Target, a periplasmic sensor hybrid histidine kinase from Caballeronia (possibly a single domain of it): MHDLHGVSVLLVEDESSIAMLMEDMLELLGCNVADCASTLEDACARAQSGSFDVAILDVNLGGHPVYPAAAILREREIPFVFSTGYGHGGVSNEYQGVTILAKPFAMVDLERAVISALASRR

Starting design, a minibinder of 72 residues: MSIVEEVRERYREFVREFGLSREEKEELRRKFERFMEELEEKLRKEGEEAARSFAEMAVQFLELFLARRARR

The site on the target comprised a helical surface running from Ser17 to Leu29, the helical residues Met107 and Glu111, and loops bearing Glu15, Tyr86 and Lys103 to Ala106. The binder faced it with its second and third helices. All structures and outcomes here were computed, so a ranking reflects a predicted interface and not a measured affinity. Each candidate was compared with the parent sequence, the best design up to that point.

## Position 60

Serine in place of the binder's Gln60 ranked higher and was carried forward. The glutamine had hydrogen-bonded to the backbone of the target's Phe105; serine bonded to the backbone of Met107 and lay against Ala106. The shorter side chain may have allowed a closer approach, although the pose shifted and other contacts changed too.

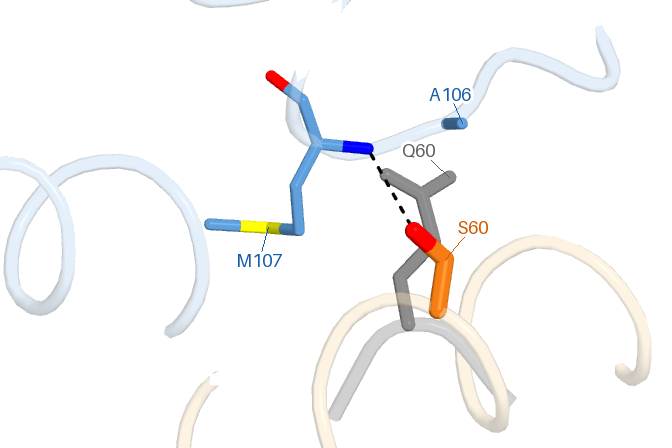
Serine in place of Gln60 near the target's Ala106 and Met107, with the old binder laid onto the new pose (old side chain gray, new orange, target residues blue). Dashes in these pictures mark polar contacts in a single prediction; some don't hold up in repeat predictions, and the text doesn't count them.

## Position 61

Leucine in place of Phe61 was expected to hurt greatly. The ring had covered the target's Asp24, Met25, Leu28 and Met107, whereas leucine only grazed Leu21 in a shifted pose. Hydrophobicity without the ring's breadth was apparently insufficient.

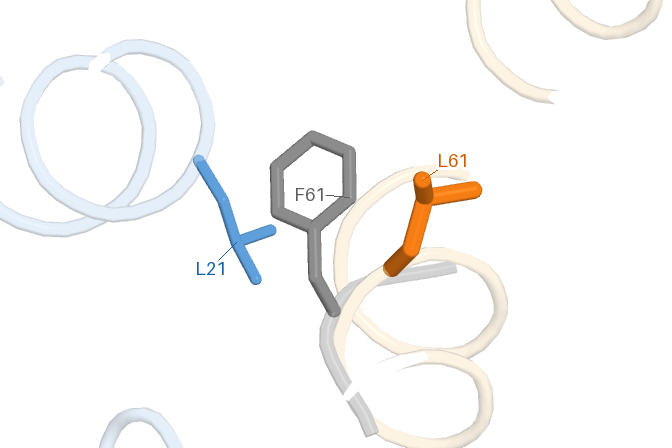
Leucine in place of Phe61 near the target's Leu21, with the old binder laid onto the new pose.

## Positions 35, 46 and 57

A candidate with tyrosine in place of Phe35, serine in place of Glu46 and isoleucine in place of Met57 ranked far lower and could not be placed reliably on the target. Met57 had reached the target's Leu21, Met25 and Lys103 to Phe105. Shorter, branched isoleucine may have fitted poorly there, but its effect was not isolated.

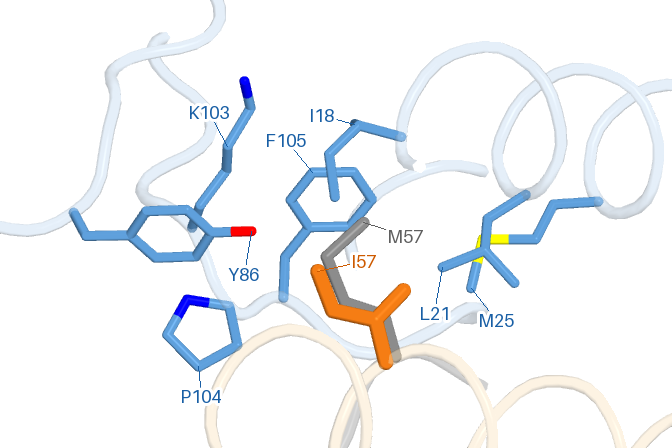
Isoleucine in place of Met57, with target residues including Leu21, Met25 and Phe105.

## Positions 34 and 35

Tryptophan in place of Arg34, with arginine in place of Phe35, ranked lower. The salt bridge to the target's Asp24 passed from position 34 to 35, while tryptophan rested on Ser17 and Met20. Arg35 still touched the target's Leu21, plausibly a poorer partner for it than a nonpolar ring.

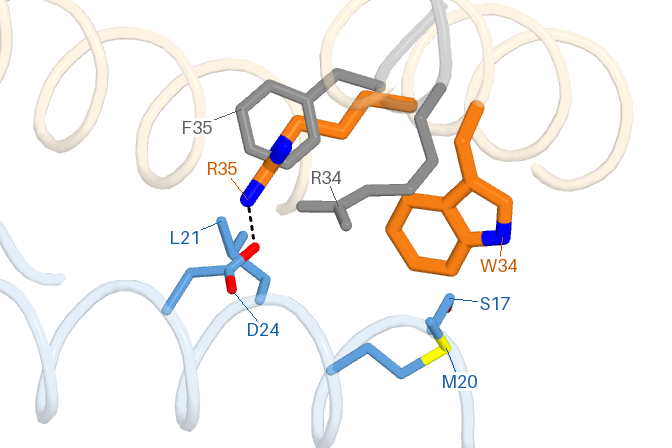
Tryptophan in place of Arg34 and arginine in place of Phe35, with the target's Ser17, Met20, Leu21 and Asp24.

## Positions 42, 53 and 54

Glutamate in place of Lys42, threonine in place of Ser53 and isoleucine in place of Phe54 were together expected to hurt badly. No dependable binding position emerged. Reversing the charge that had paired with the target's Glu15 could have contributed, as could removing the ring from its Ser17 and Leu21.

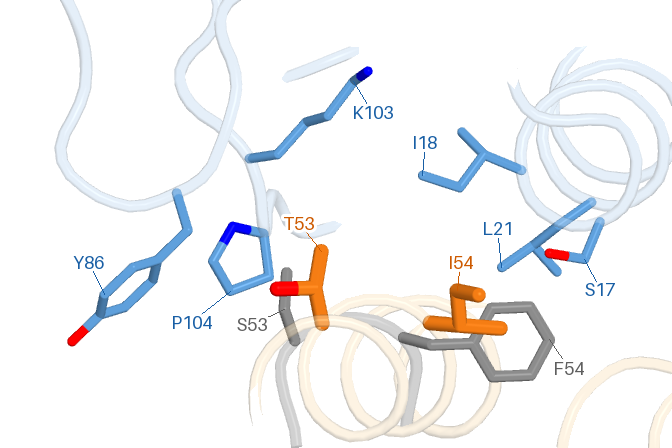
Threonine in place of Ser53 and isoleucine in place of Phe54, with target residues including Ser17, Leu21 and Pro104.

## Position 53

Alanine in place of Ser53 left the ranking essentially unchanged, and the parent sequence stood. Alanine kept the contact with the target's Pro104 and added Tyr86, suggesting that the hydroxyl was dispensable.

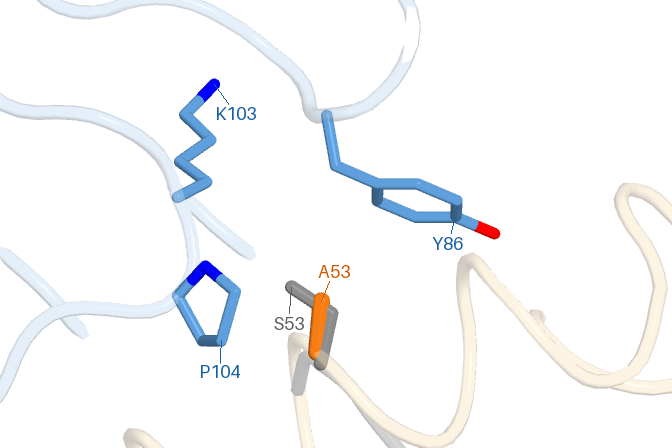
Alanine in place of Ser53, with the target's Tyr86, Lys103 and Pro104.

## Positions 46, 57 and 61

With glutamine in place of Glu46, serine in place of Met57 and glycine in place of Phe61, the candidate ranked far lower. Its placement was uncertain, probably because the large side chains spanning the target's helical surface and Pro104 loop had been removed together.

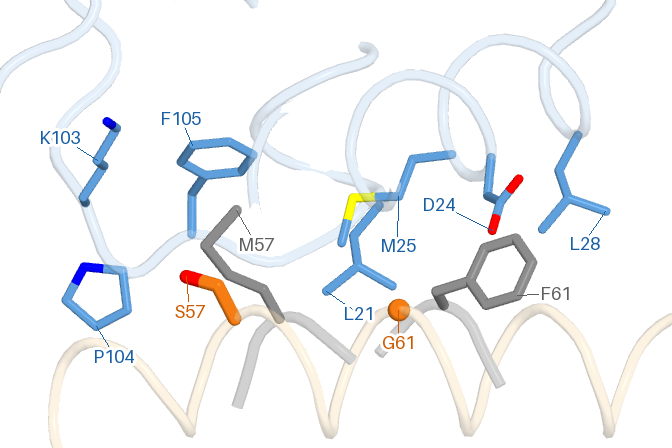
Serine in place of Met57 and glycine in place of Phe61, with target residues including Met25, Leu28 and Pro104.

## Positions 45 and 58

Glutamate in place of Lys45 and valine in place of Ala58 were expected to help, and both entered the parent sequence. Position 45 made no consistent contact before or after. Valine offered more nonpolar surface than alanine to the target's Leu21, and the binder's Phe35 gained contact with Asp24. Improved packing was a plausible but unseparated cause.

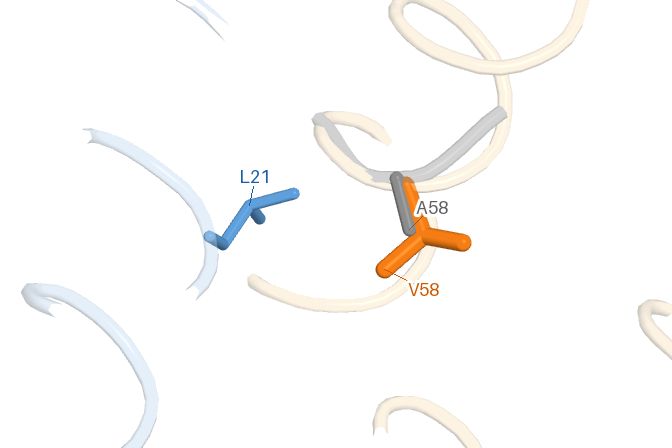
Valine in place of Ala58, beside the target's Leu21.

## Position 54

Histidine in place of Phe54 ranked far lower. Phenylalanine had lain against the target's Ser17, Ile18 and Leu21; histidine kept Ile18 but hydrogen-bonded to Glu15. As the pose shifted, the binder's Phe35 also left Leu21. The new polar bond seemingly could not repay the lost hydrophobic packing.

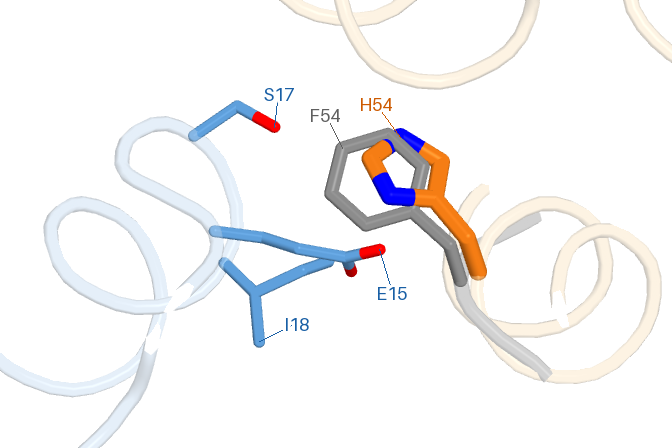
Histidine in place of Phe54 near the target's Glu15, Ser17 and Ile18, with the old binder laid onto the new pose.

## Position 35

Leucine in place of Phe35 was expected to hurt. It retained the target's Leu21 but not Asp24, while the binder's Val58 lost Leu21 and Phe61 exchanged Met107 for Leu21. The ring may therefore have helped to position its neighbours.

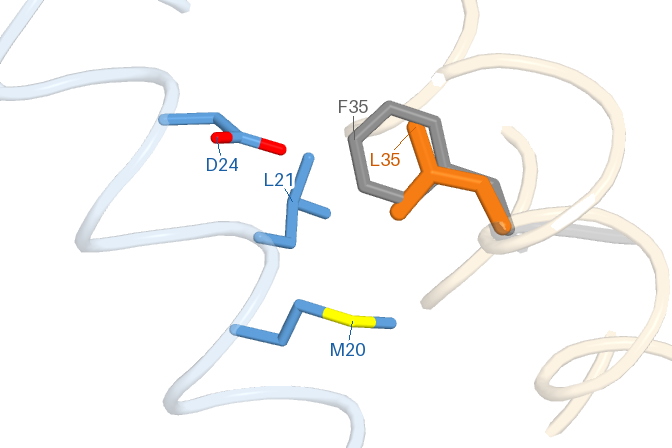
Leucine in place of Phe35, with the target's Met20, Leu21 and Asp24.

## Positions 38, 53 and 64

Leucine in place of Glu38, alanine in place of Ser53 and threonine in place of Leu64 ranked higher and were all retained. Position 38 still met the target's Ser17 and Met20, and position 64 its Leu28 and Met107. Ala53 again added Tyr86 but had been neutral alone. Leucine may have suited Met20 better than a carboxylate, though the contacts did not settle this.

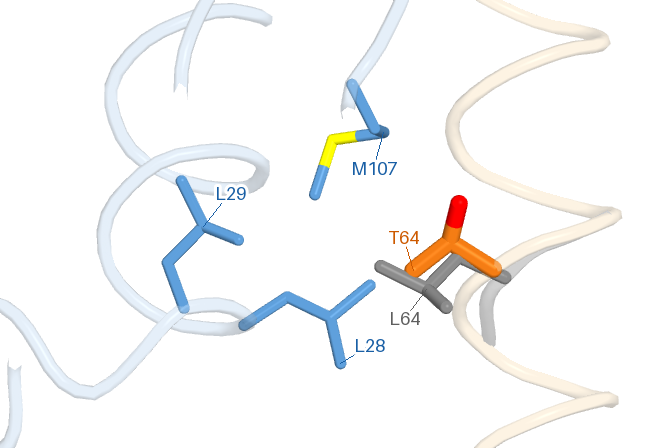
Threonine in place of Leu64, with the target's Leu28, Leu29 and Met107.

## Positions 53, 54 and 65

Phenylalanine in place of Ala53, isoleucine in place of Phe54 and serine in place of Phe65 ranked far lower. Positions 53 and 65 kept their partners, but Ile54 touched only the target's Ile18, abandoning Ser17 and Leu21. That loss was a likely contributor, although the size changes at the other positions may also have mattered.

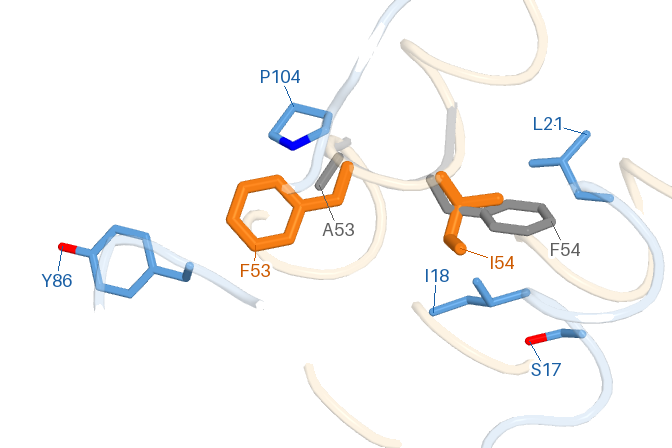
Phenylalanine in place of Ala53 and isoleucine in place of Phe54, with target residues including Ile18, Tyr86 and Pro104.

## Positions 34, 42 and 46

Lysine in place of Arg34, valine in place of Lys42 and arginine in place of Glu46 were expected to help, and the candidate became the parent sequence. Arg46 took over the salt bridge to the target's Glu15 from Lys42, where Glu46 had presented a like charge. Val42 only brushed Ser17, and Lys34 traded packing on Met20 for a salt bridge to Asp24. Better charge matching offered a reasonable explanation for the set.

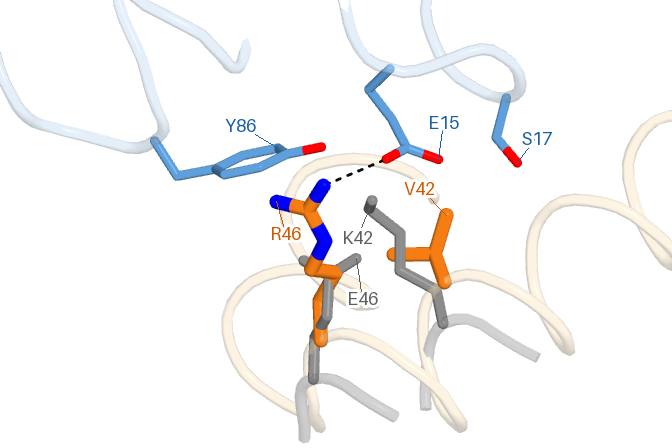
Valine in place of Lys42 and arginine in place of Glu46, with the target's Glu15, Ser17 and Tyr86.

## Positions 50 and 60

Isoleucine in place of Ala50, with threonine in place of Ser60, ranked lower. Position 50 stayed against the target's Tyr86, and threonine preserved serine's contacts while adding packing on Met107. The contacts did not explain the decline, though either branched side chain might have caused crowding.

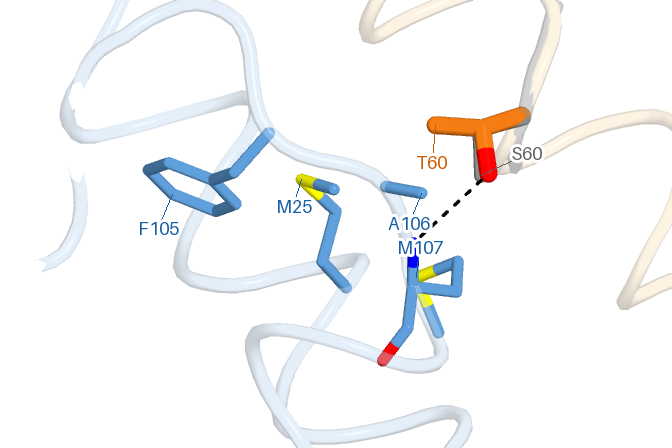
Threonine in place of Ser60, with the target's Met25, Phe105, Ala106 and Met107.

## Positions 45, 53 and 54

Lysine in place of Glu45, asparagine in place of Ala53 and leucine in place of Phe54 were expected to hurt severely. Lys45 removed a like charge near the target's Glu15, and Asn53 kept Tyr86 and Pro104. Leu54, however, only skimmed Leu21 and Tyr86, again implicating the missing ring.

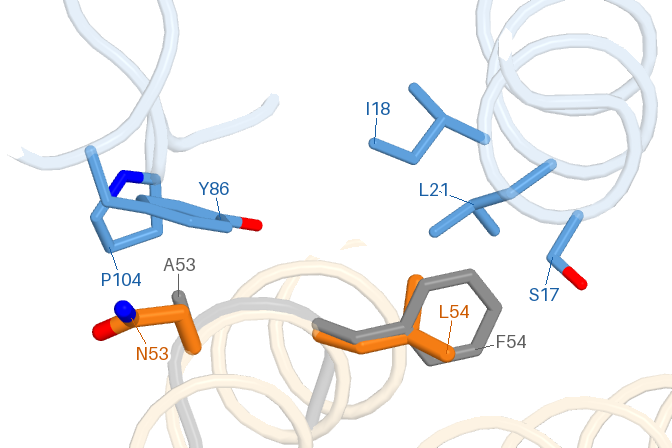
Asparagine in place of Ala53 and leucine in place of Phe54, with target residues including Leu21, Tyr86 and Pro104.

## Position 71

Alanine in place of Arg71 ranked about level and was not adopted. The arginine had touched the target's Leu28 in the starting design, but by now neither side chain made a lasting contact.

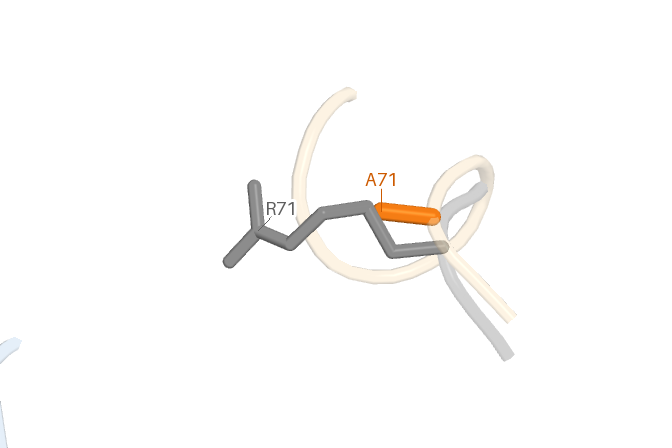
Alanine in place of Arg71, with no target residue near enough to be drawn.

## Position 31

Arginine in place of Lys31 was expected to make little difference, so lysine remained. Both formed a salt bridge with the target's Asp24, suggesting that either positive side chain would serve.

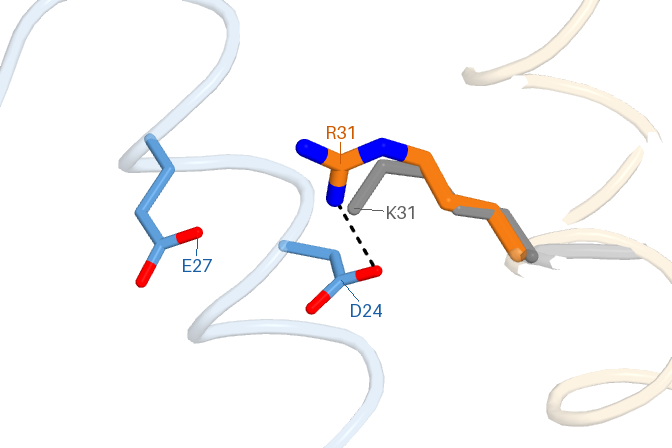
Arginine in place of Lys31, with the target's Asp24 and Glu27.

## Position 66

Alanine in place of Leu66 ranked higher and was kept. Neither residue steadily contacted the target, so any effect was presumably indirect. The binder's Phe35 gained the target's Met20 and Phe61 gained Leu21, while a hydrogen bond to Ser17 and a salt bridge to Glu111 disappeared.

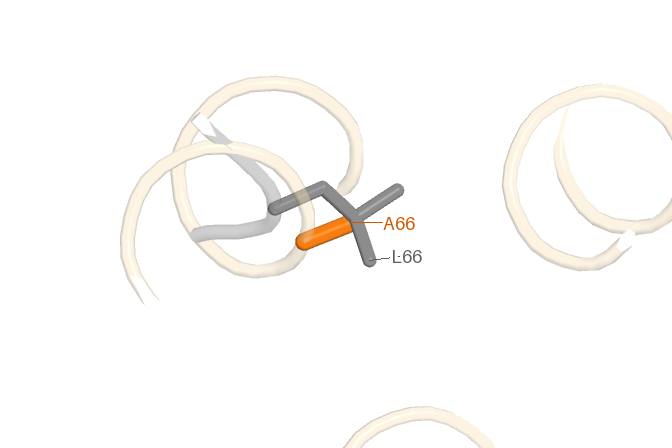
Alanine in place of Leu66, with no target residue within drawing distance.

## Positions 54, 58 and 61

Methionine in place of Phe54, glutamine in place of Val58 and asparagine in place of Phe61 ranked far lower. The complex could not be modelled with confidence. All three original residues had touched the target's Leu21, and removing the rings while introducing polar amides probably dismantled this hydrophobic centre.

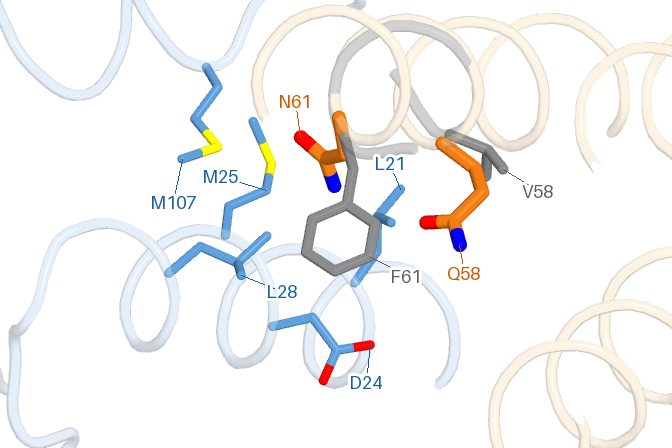
Glutamine in place of Val58 and asparagine in place of Phe61, with target residues including Leu21, Met25 and Leu28.

## The resulting design

The best design was the candidate that introduced Ala66, which ranked far higher than the start and had a confidently predicted interface: MSIVEEVRERYREFVREFGLSREEKEELRRKFEKFMELLEEVLRERGEEAARAFAEMVVSFLETFAARRARR

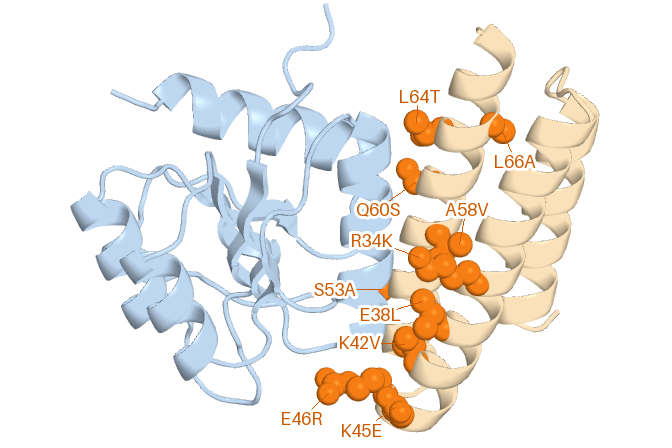
The final complex, with the target pale blue, the binder pale orange and side chains differing from the start as orange spheres.

The predictions favored a hydrophobic centre around the target's Leu21, built from the binder's Phe35, Phe54, Met57, Val58 and Phe61. Phenylalanine was preferred at 35, 54 and 61, each supported by a single replacement. The evidence for long, flexible methionine at 57 and valine at 58 came only from combined changes, as did that for leucine at 38 and threonine at 64.

Beside the target's loops, the predictions favored small binder residues: alanine at 50, alanine or serine at 53, and serine at 60 to bond with the Met107 backbone. At the rim they favored positive side chains, at 31 and 34 for the target's Asp24 and at 46 for its Glu15. The changes to avoid, on these predictions, were shrinking the central rings, putting polar groups against Leu21 even for a new hydrogen bond or salt bridge, and, less certainly, adding bulk beside the loops.